The target was a peptidoglycan-binding domain-containing protein from an unclassified Streptomyces.

Target sequence: MTVIPSTSGVSAAGIEAQCSLVRASRDLGHAGMNPGTVDGIFGRNSQNAMREFQRWVNRTFGAGSVAEDGLPGPESWPYLRRFF

Starting nanobody, numbered sequentially like the target: EVQLVESGGGLVQPGGSLRLSCAASGFTFSNYYMAWFRQAPGKEREGVSGIIVSDGTTYYADSVKGRFTISSDNAKNTVYLQMNSLRPEDTAVYYCARLDHRKEGGIPSDLRFYWGKGTLVTVSS

All structures and effects on binding described here were computational predictions, not measurements.

Relative to the starting design, G50->E in CDR2 greatly weakened the predicted association with the target. The glycine had only grazed target L28 and G29, and with glutamate the binder could no longer be placed reliably. There was probably too little room for a long, charged side chain.

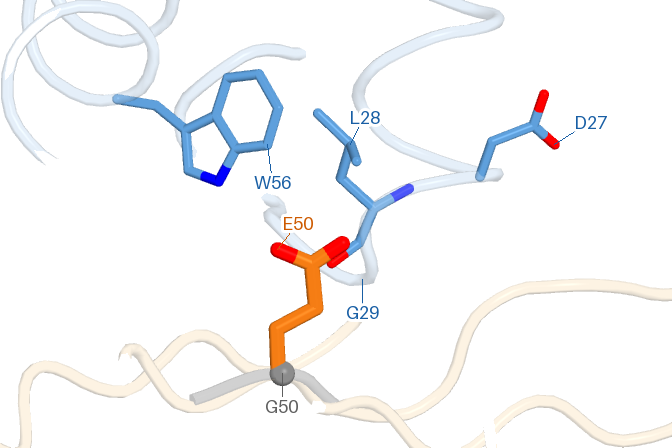
G50->E laid onto the earlier design's pose near target D27, L28, G29 and W56, with the old side chain gray, the new one orange and target residues blue. Throughout, dashed lines are the polar contacts of just the one model drawn; the text goes by what most predictions agree on, which may be fewer bonds.

Swapping in Y59->I was predicted to leave a much weaker binder. This CDR2 tyrosine had rested against target H30 and W56, whereas the variant had no dependable pose. A short, branched side chain may have been a poor substitute for a flat ring against those aromatic residues.

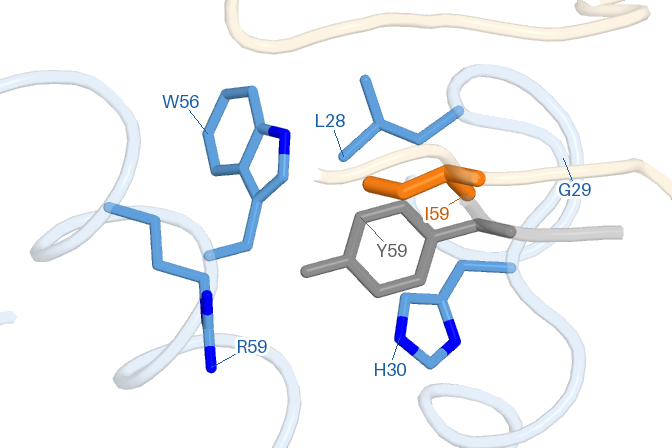
Y59->I with target L28, G29, H30, W56 and R59.

With the starting design as the baseline, T57->S + S109->Y raised predicted affinity, and this variant became the current lead. In CDR2, T57 had hydrogen-bonded to target R59, which the serine only brushed, and binder D55 lost its salt bridge to the same arginine. In CDR3, S109 had made no lasting contact, while the tyrosine just reached target R82. These contacts did not explain the gain, and neither change could be credited alone.

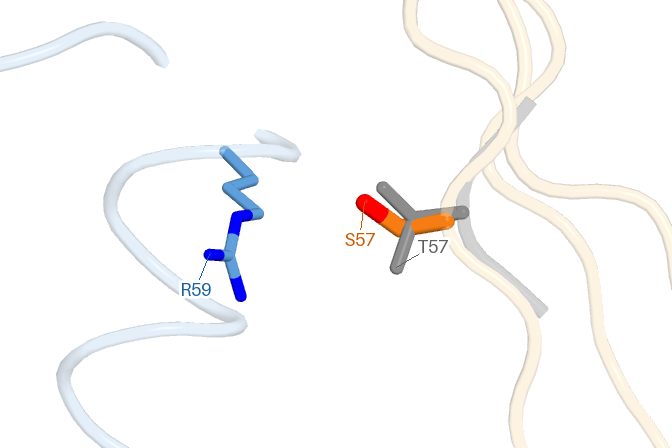
T57->S beside target R59.

Carrying K103->R in CDR3, the binder was essentially unchanged from the current lead in predicted binding. The lysine had been at the margin of target F61, while the arginine lay against it and hydrogen-bonded to its backbone. The closer contact brought no clear benefit, so the lysine stayed.

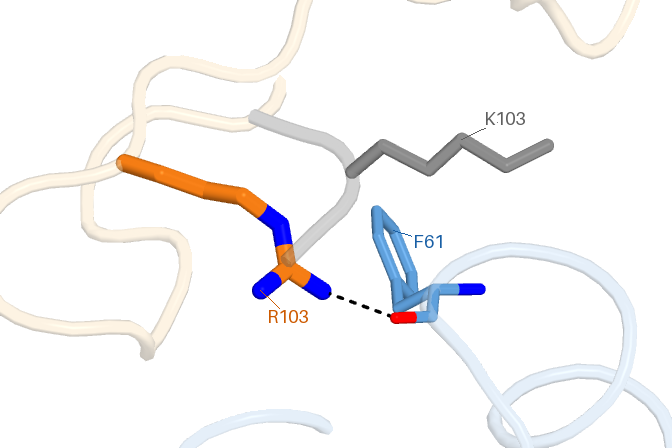
K103->R beside target F61, with the old binder laid onto the new pose.

With F113->W in place, modelled binding was stronger than for the current lead, and the change was carried forward. Both rings at this CDR3 position sat against target L28, and the larger indole plausibly covered the leucine more fully. Binder framework residue E46 also came into contact with target R26.

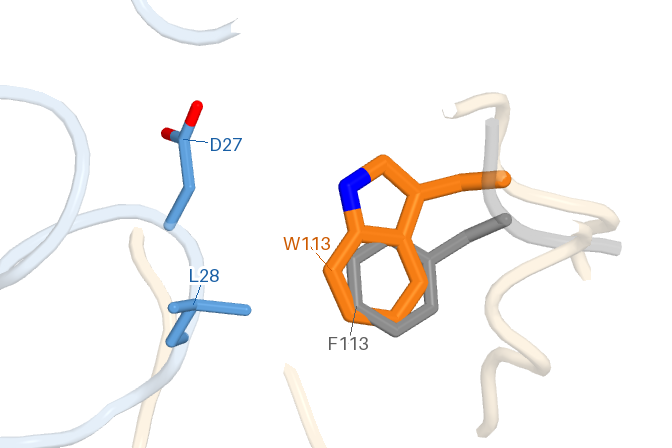
F113->W near target D27 and L28.

With H101->F + W113->R in CDR3, the target was expected to be held about equally tightly, and the current lead was kept. H101 had contacted target F61, whereas phenylalanine reached across W56, F61, Y79, R82 and F83. Position 113 traded its packing on target L28 for a salt bridge with D27. Elsewhere, binder I52 gained target W56 and binder K103 gained Y79, while binder E46, L99 and L111 lost contact with R26, W56 and F61, respectively. A gain at one position may have offset a loss at the other, but the pair could not show this.

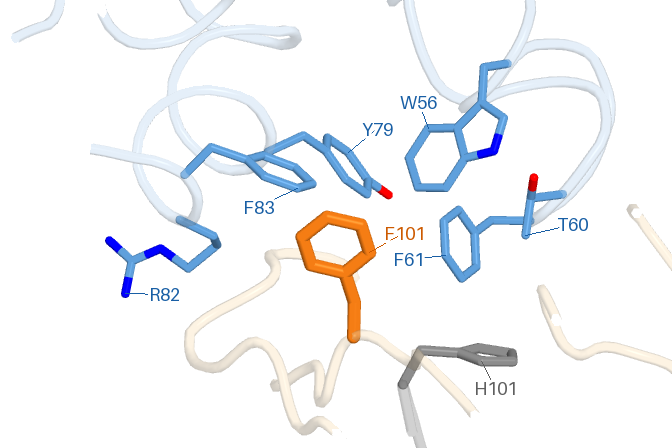
H101->F among target W56, T60, F61, Y79, R82 and F83.

Against the current lead, D55->S + Y59->A in CDR2 sharply weakened the computed association. D55 had by then been only skimming target R59, but Y59 had still been lying against target H30 and W56. No reliable pose emerged. Losing the ring was the likelier cause, given the isoleucine result, although the serine was never tested alone.

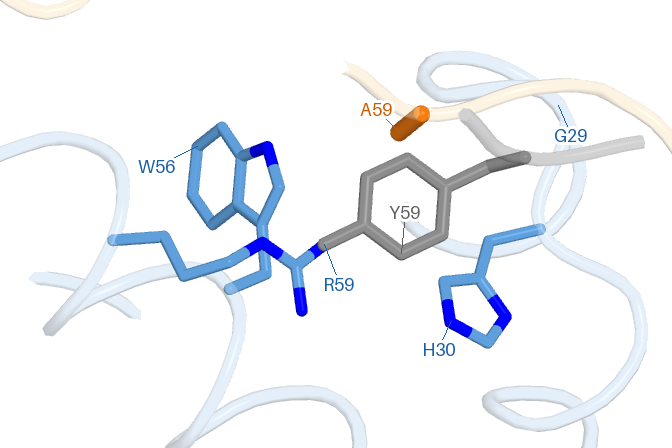
Y59->A with target G29, H30, W56 and R59.

Swapping in L111->I in CDR3 gave a weaker predicted binder than the current lead. Both isomers contacted target F61, R82 and F83. Binder D55 regained its salt bridge with target R59, and binder E46 lost target R26. The contacts offered no clear explanation, though branching nearer the backbone may have fitted this largely aromatic patch less well.

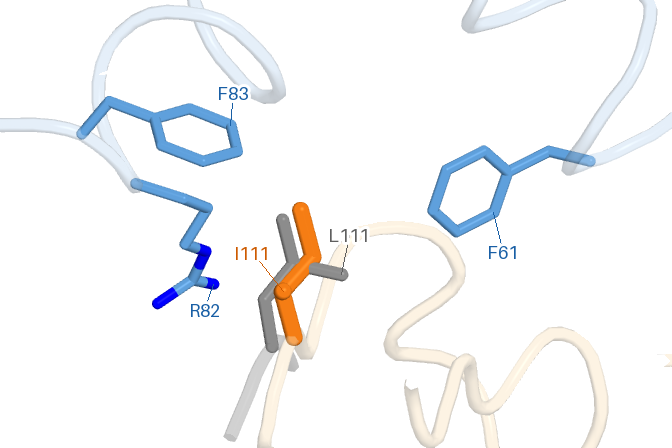
L111->I against target F61, R82 and F83.

With the current lead as the baseline, G50->Q lowered predicted affinity severely. The glycine's light contact with target L28 and G29 gave way to an uncertain pose. Glutamine is about the size of glutamate but neutral, so charge alone was unlikely to explain the earlier loss.

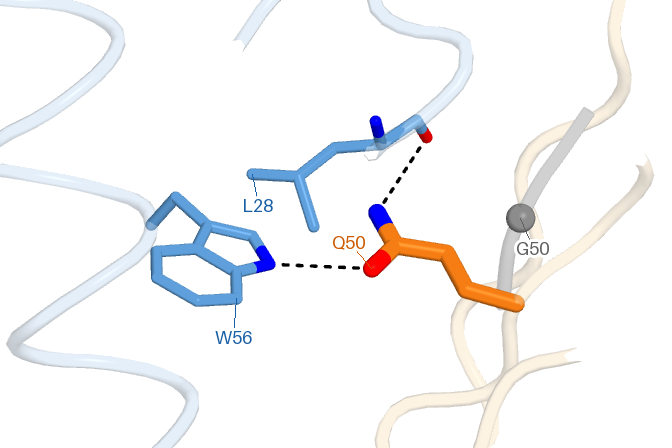
G50->Q near target L28 and W56.

Carrying Y33->W + Y59->F, the binder was heavily impaired in modelled binding compared with the current lead. Y33 in CDR1 had hydrogen-bonded to the backbone of target L28 and nestled against L28 and W56, while Y59 had covered H30 and W56. The variant could not be positioned with confidence. Both changes kept an aromatic ring but removed a hydroxyl, and tryptophan added bulk, so either could have been responsible.

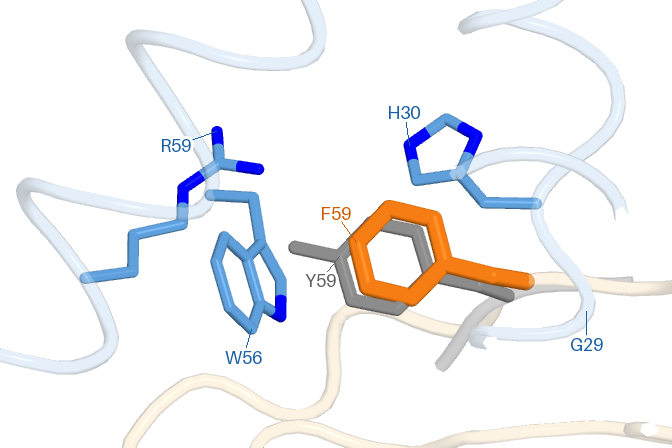
Y59->F with target G29, H30, W56 and R59.

With G50->A in place, predicted binding was far weaker than for the current lead. Even a methyl group at this spot beside target L28 and G29 left the pose unresolved. Together with the glutamate and glutamine variants, this suggested that the site had no room for a side chain or needed a backbone shape favored by glycine.

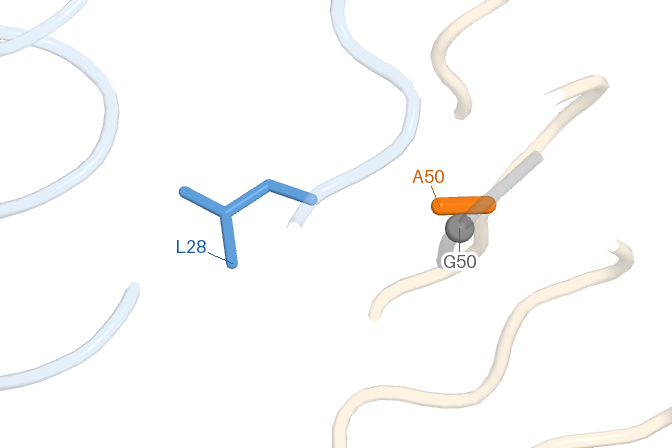
G50->A beside target L28.

With I52->W in CDR2, the target was expected to be held much more weakly than by the current lead. Isoleucine had leaned on target R59, and tryptophan touched both R59 and T60. Binder H101 and K103 gained hydrogen bonds to the target's T60 backbone and S65, respectively, and binder P108 met target P78, while binder E46 lost R26. The bulky ring may have nudged the binder into a poorer fit despite the added contacts.

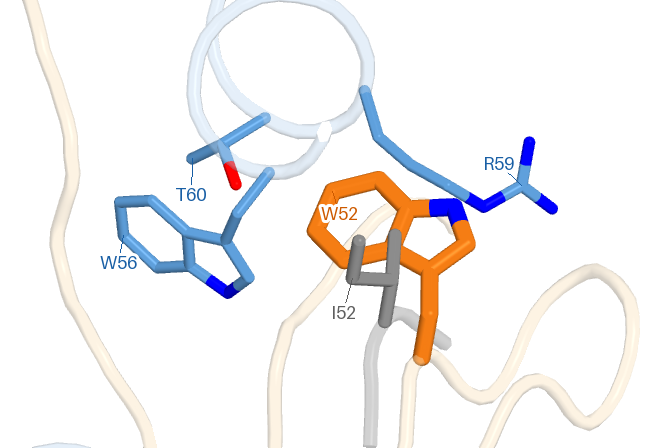
I52->W near target W56, R59 and T60.

Relative to the current lead, I52->N weakened the predicted association. Asparagine kept the contact with target R59 and added a hydrogen bond to T60, and the salt bridge from binder D55 to R59 returned. With tryptophan also disfavored, the position appeared to prefer a compact, nonpolar side chain.

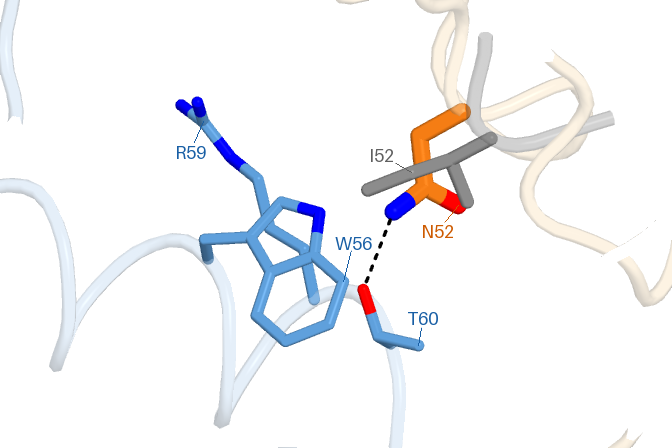
I52->N near target W56, R59 and T60.

Swapping in Y33->R left a far weaker predicted binder than the current lead. The tyrosine had combined a hydrogen bond to the target's L28 backbone with packing against L28 and W56, and with arginine no trustworthy pose was found. A flexible, charged chain probably could not fill that dual role in a hydrophobic setting.

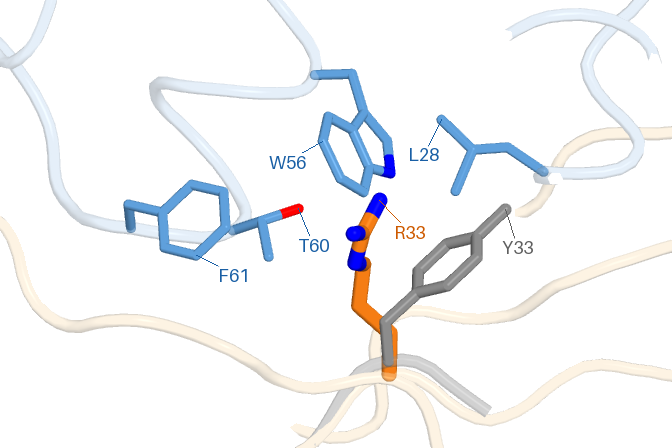
Y33->R laid onto the earlier design's pose near target L28, W56, T60 and F61.

Taking the current lead as the baseline, D110->N in CDR3 kept computed affinity about level and was not adopted. The aspartate had made only glancing contact with target R82, and asparagine made no persistent contact. The negative charge apparently contributed little.

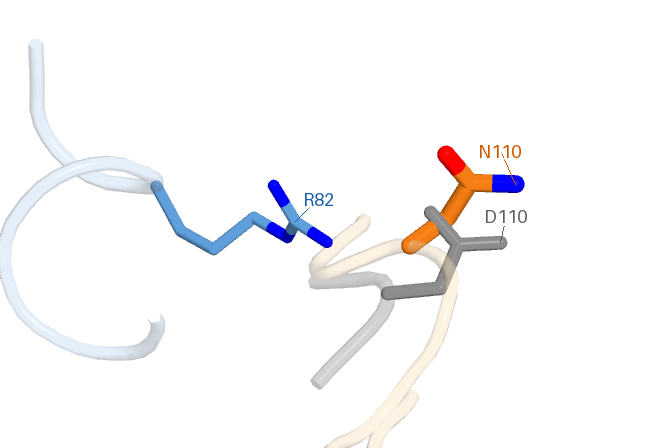
D110->N near target R82.

Carrying H101->L in CDR3, the binder was greatly improved in predicted binding and became the current lead. Histidine had contacted target F61, whereas leucine lay against both F61 and Y79. Binder K103 now packed against target Y79 and hydrogen-bonded to it, and binder P108 gained P78, although binder L111 lost F61. A nonpolar side chain probably suited this aromatic patch better than the polar imidazole. Phenylalanine had also reached Y79, but its own effect could not be separated from that of W113->R.

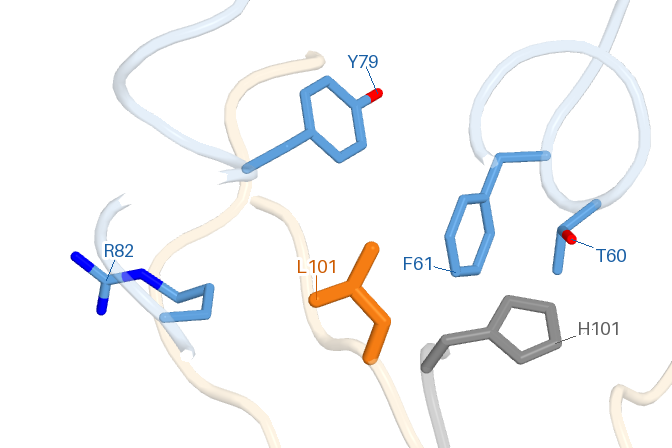
H101->L among target T60, F61, Y79 and R82.

The best design overall combined T57->S + H101->L + S109->Y + F113->W. It had a confidently modelled interface and was predicted to bind far better than the starting nanobody.

Final sequence: EVQLVESGGGLVQPGGSLRLSCAASGFTFSNYYMAWFRQAPGKEREGVSGIIVSDGSTYYADSVKGRFTISSDNAKNTVYLQMNSLRPEDTAVYYCARLDLRKEGGIPYDLRWYWGKGTLVTVSS

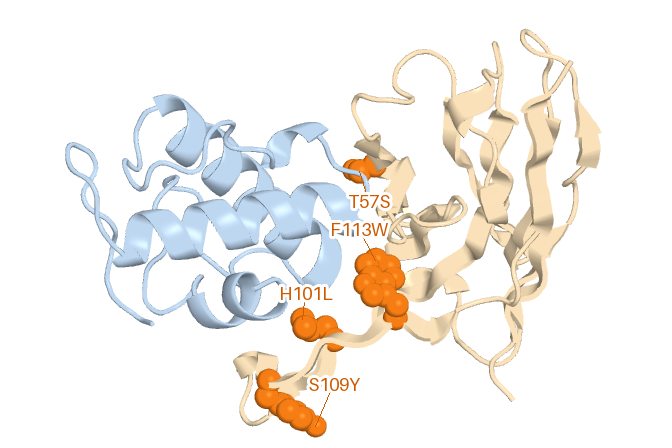
The final complex, with the target pale blue, the binder pale orange and side chains that differ from the start as orange spheres.

The predictions favored a binder that covered the target's hydrophobic residues with well-fitted side chains. Around target L28, H30 and W56, that meant keeping binder Y33, G50 and Y59, since every variant altering any of them lost a reliable pose. Tryptophan was preferred to phenylalanine at binder position 113 against L28, and isoleucine was the best residue tried at 52 against W56, R59 and T60. The framework also contributed, though it was never varied: binder G47, Y60 and A61 made backbone hydrogen bonds along target R26, G29 and A31, while binder F37 lay against D27 and E44 formed a salt bridge with R26.

On the patch formed by target F61, P78, Y79, R82 and F83, the predictions favored leucine at binder positions 101 and 111, supported by K103, I107 and P108. Binder Y109 ended up with a backbone hydrogen bond to target R82, but its benefit was only ever seen together with S57.

The predictions argued against any side chain at binder position 50, replacing either key tyrosine, a bulky or polar residue at 52, and isoleucine at 111. Extra polar contacts were a poor guide: new hydrogen bonds from binder positions 52 and 103 brought no predicted gain in I52->N or K103->R, and the salt bridge from binder D55 to target R59 was absent from the best design.